Researcher: The surface this minibinder covers is a helical stretch and the neighbouring strands and loops of a DUF4440 domain-containing protein from Betaproteobacteria.

The target sequence is: MKRLALCLLMLVALPVQADDVDAFLGRFRSALMARDAAAIADLTQLPFLYEGRRLDRATFIRAVPVLFDARLSRCLAQARPLTEGQDRLLHCAPYTFYLRTGADRRWRLAEFNADGEDLP

The 84-residue starting binder is: GLSDEDEKDFEEFEKKLDKIMEEAKKSGDHDKAMKEMMKLLKKAQAKVSSKKDKKSMRAARQRLMRIPKRILRFIIREMGGPAA

Structure prediction before any mutation:
Amino acid sequence: MKRLALCLLMLVALPVQADDVDAFLGRFRSALMARDAAAIADLTQLPFLYEGRRLDRATFIRAVPVLFDARLSRCLAQARPLTEGQDRLLHCAPYTFYLRTGADRRWRLAEFNADGEDLP
Amino acid sequence: GLSDEDEKDFEEFEKKLDKIMEEAKKSGDHDKAMKEMMKLLKKAQAKVSSKKDKKSMRAARQRLMRIPKRILRFIIREMGGPAA
Repeated sequence: MKRLALCLLMLVALPVQADDVDAFLGRFRSALMARDAAAIADLTQLPFLYEGRRLDRATFIRAVPVLFDARLSRCLAQARPLTEGQDRLLHCAPYTFYLRTGADRRWRLAEFNADGEDLP
Repeated sequence: GLSDEDEKDFEEFEKKLDKIMEEAKKSGDHDKAMKEMMKLLKKAQAKVSSKKDKKSMRAARQRLMRIPKRILRFIIREMGGPAA
């Protein structure tokens, strides 16, 4: 009886810390390590803007294994987020990933930029 | 940096990639194209991993990056929706 009462109390608890960037990074990095393209898409602002195009979920999911290879995934797992205005940035050459909250106040992968062709 | 033999191998990977993309444009079979491009990408990545020293590996990895960039562009432009 006392164990069930404790579970009930926890169900009433509000998810106060669910939207912070560290919680997002934990979920994002877990999805990367699992190579779970659907989970990555769920953590991404869609339609995703890239090179003047709006990628829908299906197209973004196709791009996931090409974009997030093992080297990039390891870098993203270790990169310290940097603050730039309302954004958090993950620098993993040749890309910079922008994390941003939307109108729902949830952190998402919002965009990425590839450095130019002269990047080392 | 990158040896002449290695550069030639990466050029061959890129030629094979061109053939896959050309065939996909004709057939419209994007699932087949994705499978073939990912197999080719894995082979190119294995070449990078086979390098014995860090300097050669770094040079090969830098050269490799042209391949996923071309695949991404193809996915976005040929498999995605129209421009916004």

How do they meet?

Modeller: Mostly through the binder's third helix, which lies across target Tyr50, Leu55, Ala63, Val66 and Leu67, with target Arg53, Arg62 and Arg71 nearby. All structures and binding effects discussed here are computed predictions, not experimental measurements.

Researcher: Each variant mutates the working design, meaning the best binder so far. What does Q62M do in helix 3?

Modeller: Binder Gln62 has no lasting contact with the target, and the mutation is predicted to be harmless, without benefit. Methionine finds no partner either, so the starting design stays.

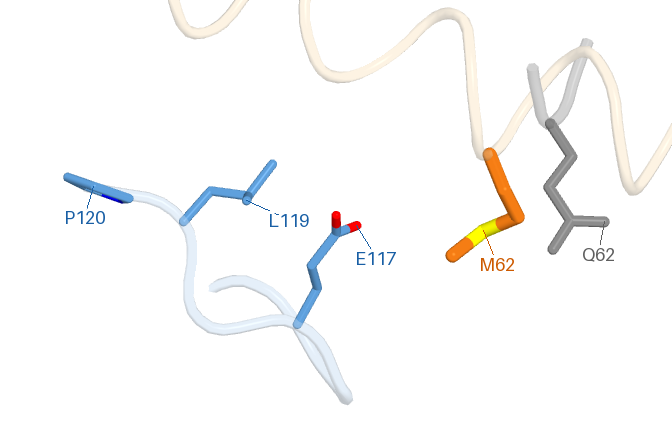
Q62M, with the old side chain gray, the new one orange, and target Glu117, Leu119 and Pro120 blue. Throughout, dashed lines are the polar contacts of just the one model drawn; the discussion ignores those that don't recur across predictions.

Researcher: What about I75F with M79S, in the same helix?

Modeller: Binder Ile75 and Met79 both rest against target Arg62. The variant is a much poorer predicted binder and cannot be placed reliably on the target. Disrupted packing around that arginine is plausible, though either mutation could be responsible.

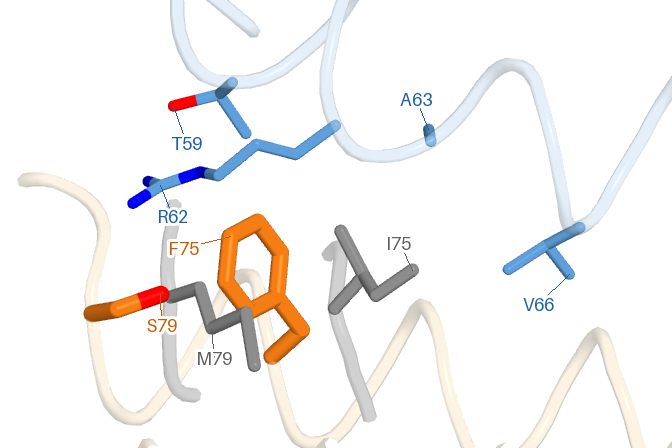
I75F and M79S with target Thr59, Arg62, Ala63 and Val66.

Researcher: And K69S with I75D?

Modeller: Binder Lys69, in helix 3, has no regular partner, while Ile75 meets target Arg62. The pair is predicted to be very damaging, leaving no trustworthy arrangement. Aspartate might seem suited to arginine, but this position probably needs nonpolar contact with the arginine's carbon stem.

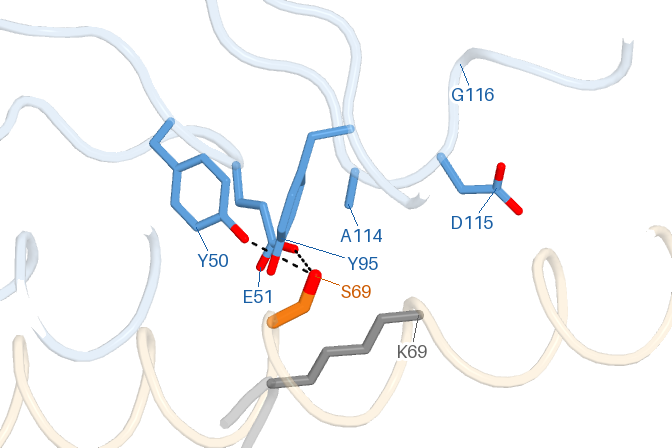
K69S with target Tyr50, Glu51 and Tyr95.

Researcher: How does M38Q with A84V fare?

Modeller: Binder Met38, in helix 2, sits against target Pro65, and the binder's terminal Ala84 grazes target Arg54. The modelled interface is about as good as before, so neither mutation is kept. Glutamine, similar in length to methionine, preserves the proline contact, and valine meets target Arg53 and Arg54.

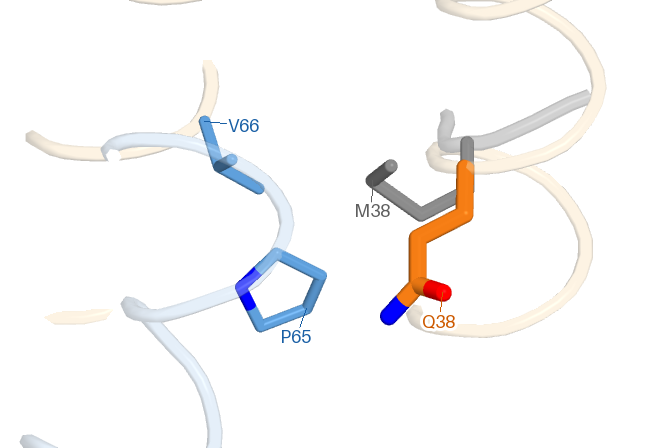
M38Q beside target Pro65 and Val66.

Researcher: And M38A with A84M, at the same positions?

Modeller: The original partners are again target Pro65 and, faintly, Arg54. Here the modelled interaction gets weaker. Neither new residue holds a contact. Alanine is probably too short to reach the proline, although its effect is not isolated.

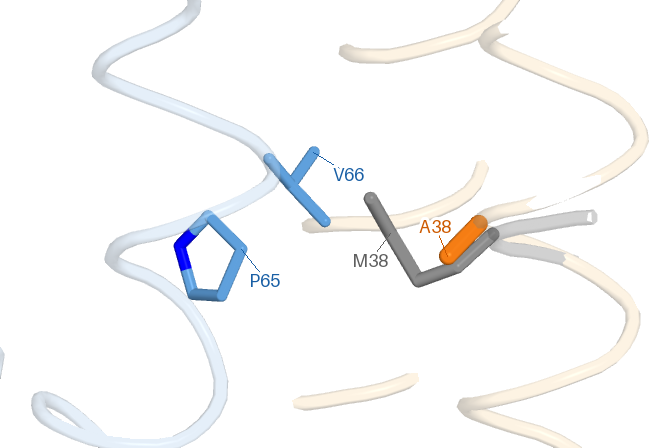
M38A beside target Pro65 and Val66.

Researcher: What happens with G80Y, in the loop after helix 3?

Modeller: Binder Gly80 only brushes target Thr59. The mutation is predicted to be harmful. Tyrosine settles against that threonine and binder Met38 gains target Val66, so the contacts do not explain the loss. Perhaps the loop accommodates a bulky ring poorly.

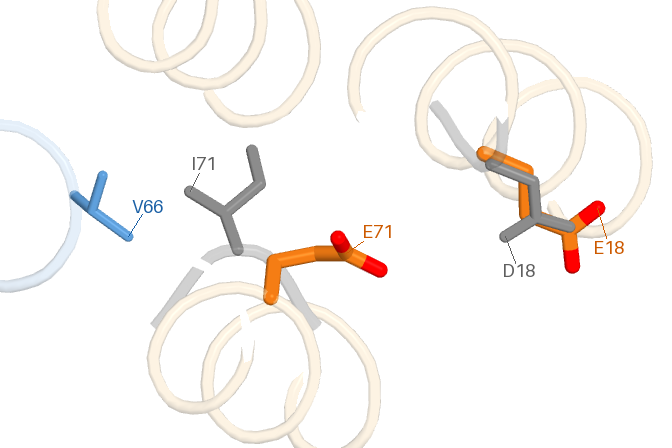
G80Y with target Arg53, Leu55 and Thr59.

Researcher: What of K69S with I76Y?

Modeller: Binder Lys69 is unengaged, but Ile76, also in helix 3, nestles among target Tyr50, Arg53 and Leu55. The modelled interface deteriorates. The serine skims target Pro120, and the new tyrosine keeps target Arg53 and Leu55 but loses Tyr50. Compact isoleucine may fit these strands better.

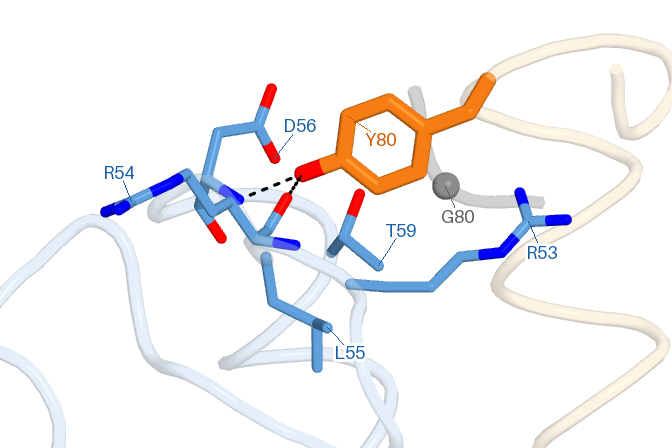
I76Y with target Tyr50, Arg53 and Leu55.

Researcher: And I71L with M79E?

Modeller: On binder helix 3, Ile71 touches target Val66 and Met79 touches target Arg62. This is a poorer predicted binder, even though leucine keeps the valine contact and glutamate forms a salt bridge with the arginine. An added charge pair may not repay altered nonpolar packing.

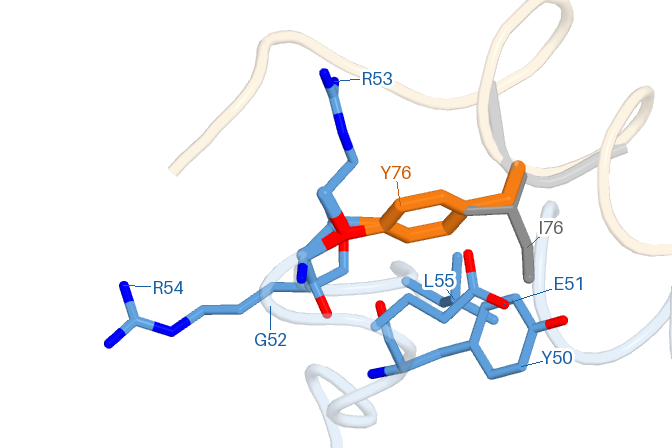
I76Y



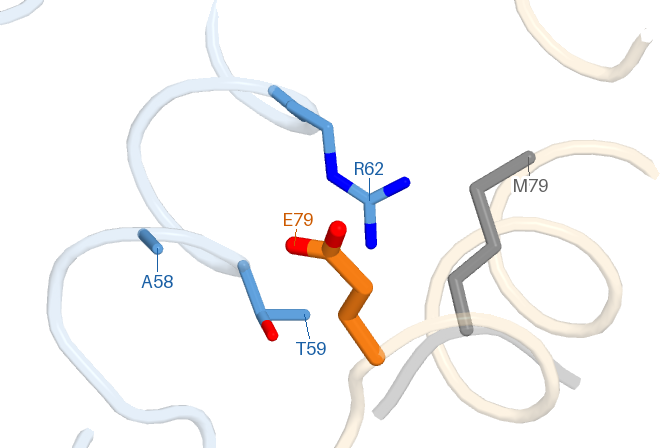
M79E with target Ala58, Thr59 and Arg62.

Researcher: How about H30R with L72D?

Modeller: Binder His30, in helix 2, just reaches target Arg62, while binder Leu72, in helix 3, covers target Ala63, Val66 and Leu67. The modelled interaction gets far weaker, with no dependable placement. Burying a carboxylate on that nonpolar patch is the likelier cause, though the added arginine could also repel target Arg62.

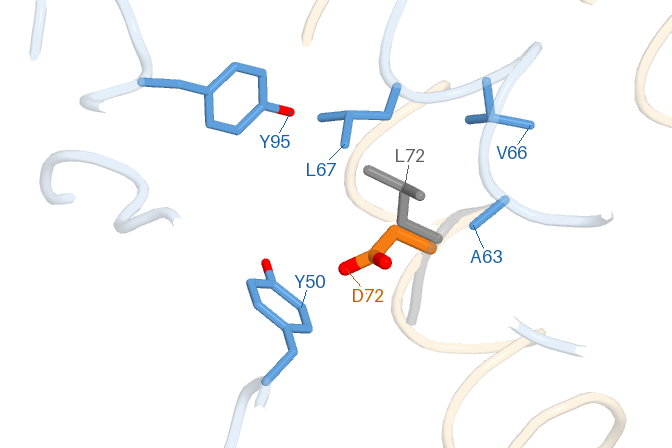
L72D, overlaid on the earlier design's pose, with target Ala63, Val66 and Leu67.

Researcher: What does P68K do?

Modeller: Binder Pro68, in helix 3, makes only glancing contact with target Val66. The modelled interface improves, and this variant becomes the working design. Lysine lies along that valine and forms a salt bridge with target Asp69. Its carbon stem and charged tip seem to suit the patch's edge, and removing proline may also steady the helix.

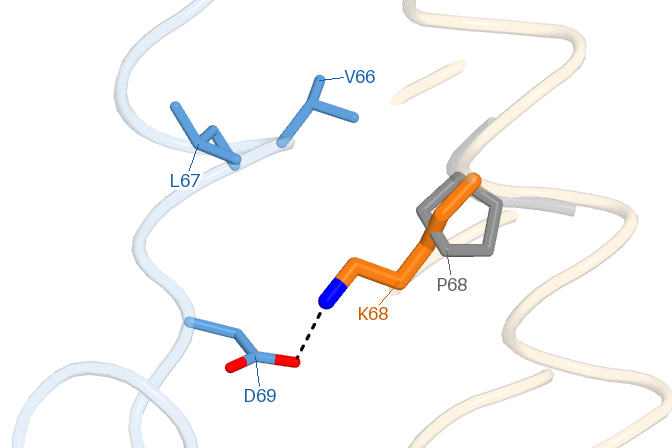
P68K with target Val66, Leu67 and Asp69.

Researcher: And I75Y with I76S?

Modeller: Binder Ile75 leans on target Arg62, and binder Ile76 on target Tyr50, Arg53 and Leu55. Together the mutations are predicted to be harmful. Tyrosine spreads over target Arg62, Ala63 and Val66, but serine retains only target Arg53, and binder Met79 loses its packing. Lost coverage of the strands may outweigh the ring's extra reach.

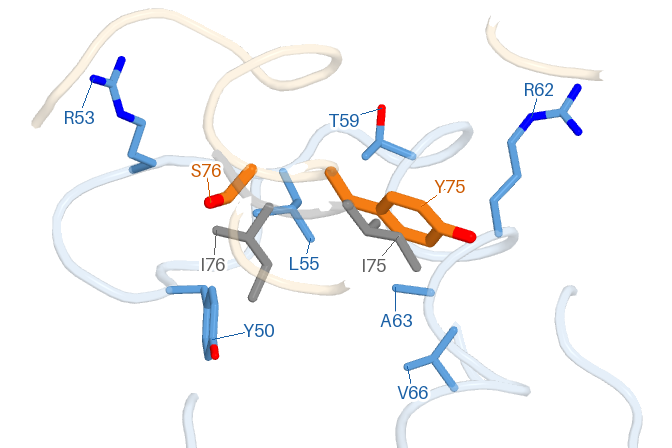
I75Y and I76S with target Tyr50, Arg53, Leu55, Arg62 and Val66.

Researcher: What comes of K69H with G80S?

Modeller: Binder Lys69 lacks a stable partner, and Gly80 lightly touches target Thr59. The variant is a better predicted binder, so both mutations carry forward. Histidine lies against target Tyr95 and hydrogen-bonds to it, while serine grazes target Thr59 and Arg62. Binder Lys68 also gains hydrogen bonds to target Tyr95 and the Leu67 backbone. These bonds may explain the gain, but neither mutation can be credited alone.

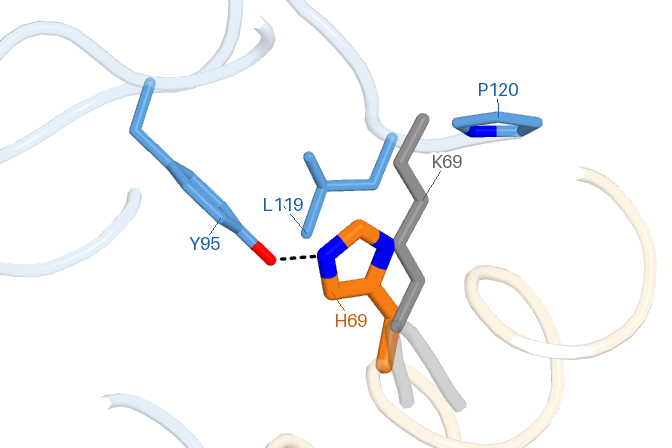
K69H with target Tyr95, Leu119 and Pro120.

Researcher: How about R61E with H69K, which restores that lysine?

Modeller: Binder Arg61, in helix 3, presses against target Arg71, positive beside positive, and binder His69 bonds to target Tyr95. The modelled interaction gets stronger, and both mutations enter the working design. Glutamate forms a salt bridge with target Arg71, which binder Val48 now also touches, while lysine merely skims target Tyr50 and Asp118. Turning repulsion into attraction probably outweighs losing the histidine's contacts.

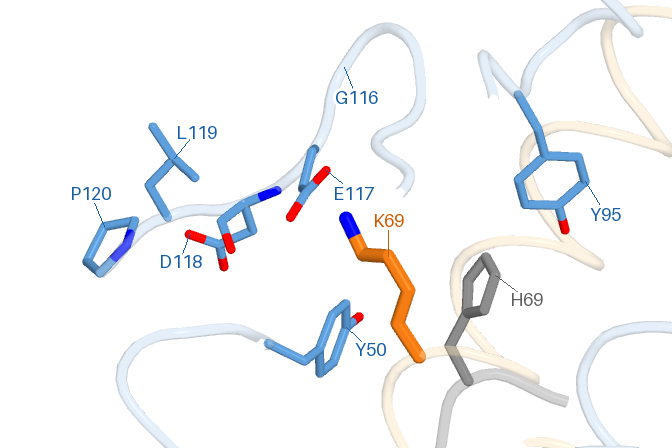
H69K with target Tyr50, Tyr95 and Asp118.

Researcher: And E61Q with A84Q?

Modeller: Binder Glu61 pairs with target Arg71, and binder Ala84 now has a backbone hydrogen bond with target Arg62. The modelled interface deteriorates sharply. Neither glutamine keeps a steady contact, and binder Lys68 loses its bond to the target backbone. The missing salt bridge is a likely contributor.

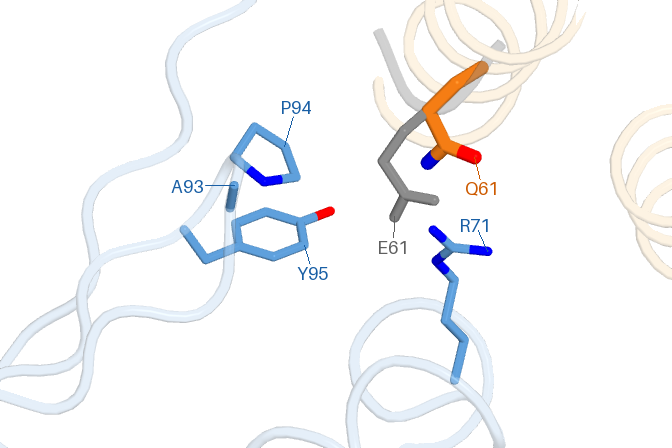
E61Q with target Arg71, Pro94 and Tyr95.

Researcher: What does D53G do, in the loop before helix 3?

Modeller: Binder Asp53 has no persistent target contact. The mutation is predicted to be highly damaging. Glycine has no partner either, but binder Val48 loses target Arg71 and binder Lys68 loses its bond to target Leu67. The effect looks indirect, perhaps through a looser loop shifting the helices.

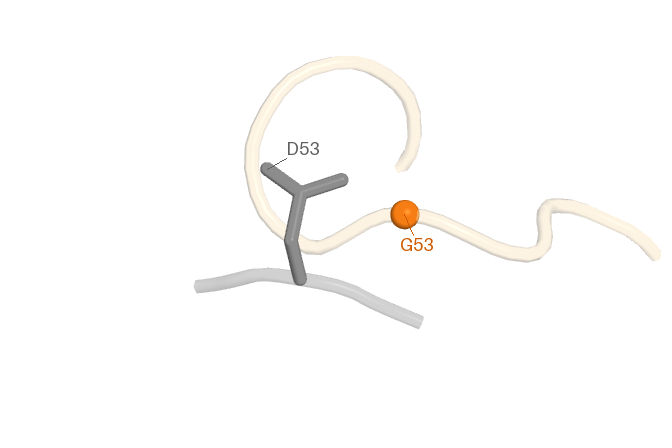
D53G, with no target residue close enough to draw.

Researcher: What about V48E with R73H?

Modeller: Binder Val48, in helix 2, rests on target Arg71, and binder Arg73, in helix 3, forms a salt bridge with target Glu51. The result is a far poorer predicted binder. The new glutamate pairs with target Arg71, but histidine offers target Glu51 only a hydrogen bond, and binder Met65 and Lys68 each lose a contact. The new bridge apparently cannot make up for these losses.

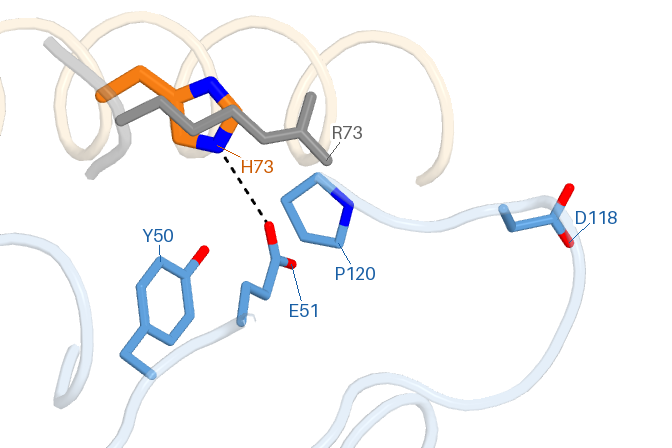
R73H with target Tyr50, Glu51 and Asp118.

Researcher: And R58W with L72Y?

Modeller: Binder Arg58, in helix 3, has no settled partner, while Leu72 now contacts target Tyr50, Ala63 and Val66. The modelled interaction gets much weaker. Tryptophan stays unengaged. Tyrosine hydrogen-bonds to target Tyr50 and reaches Phe112, but leaves Ala63 and Val66, suggesting that it is too large for leucine's place.

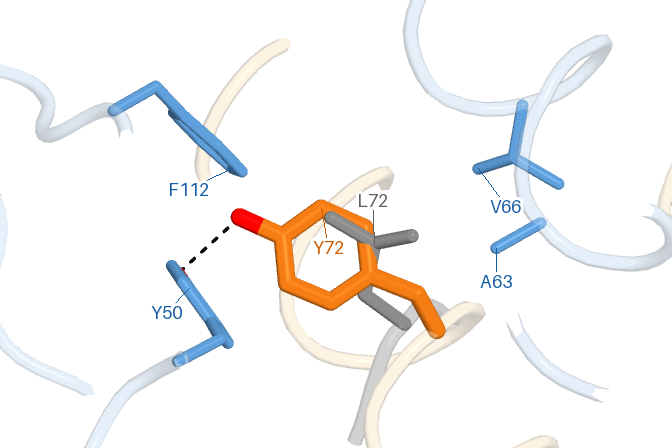
L72Y with target Tyr50, Ala63, Val66 and Phe112.

Researcher: How does M57A with E61Q fare?

Modeller: Binder Met57, in helix 3, lies against target Arg71, the salt-bridge partner of binder Glu61. The pair is predicted to be very harmful. Alanine loses contact, and glutamine touches the arginine without pairing charges. Both variants containing E61Q point to the negative charge mattering, though neither isolates it.

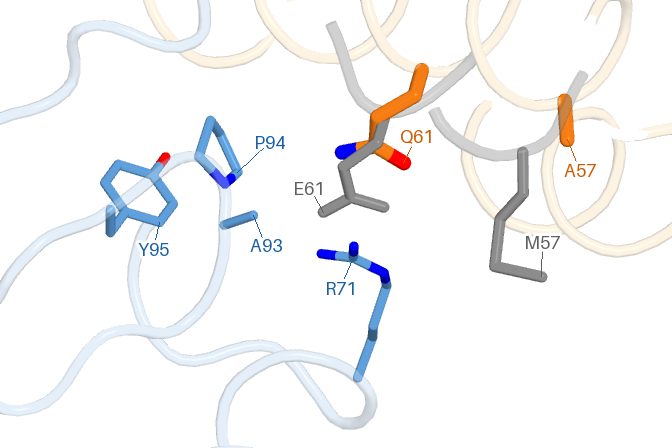
E61Q and M57A with target Arg71, Ala93 and Pro94.

Researcher: Which design is best overall?

Modeller: The one carrying R61E, P68K and G80S, with position 69 back to lysine. It is a far better predicted binder than the start, and its interface is modelled with confidence.

Its sequence is: GLSDEDEKDFEEFEKKLDKIMEEAKKSGDHDKAMKEMMKLLKKAQAKVSSKKDKKSMRAAEQRLMRIKKRILRFIIREMSGPAA

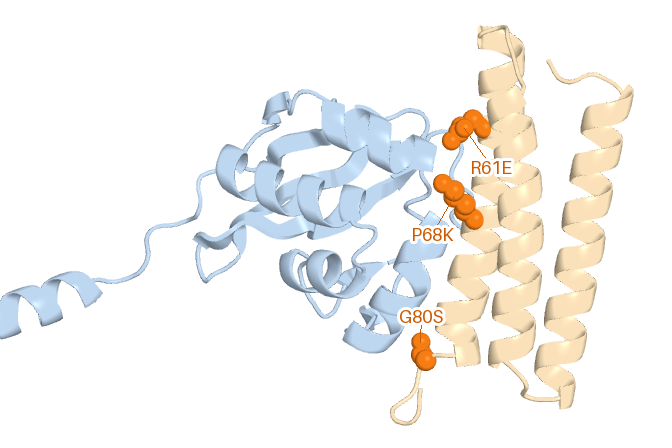
The final complex, with the target pale blue, the binder pale orange, and side chains that differ from the start as orange spheres.

Researcher: So what does this target want from a binder?

Modeller: The predictions favor an aliphatic core on helix 3: binder Ile71, Leu72, Ile75 and Ile76, covering target Tyr50, Leu55, Arg62, Ala63 and Val66. Beside it, binder position 38 seems to need enough length to reach target Pro65.

Around that core they favor complementary charges, with binder Glu61 facing target Arg71, binder Lys68 facing target Asp69, and binder Arg73 facing target Glu51. Binder Val48 and Met57 add nonpolar support at that target arginine.

They disfavor acidic or aromatic replacements in the core, although that evidence comes from paired mutations. Single mutations argue against tyrosine at binder position 80 and glycine at 53. An extra contact or salt bridge is not enough by itself, and looks most promising where it leaves the core packing largely intact.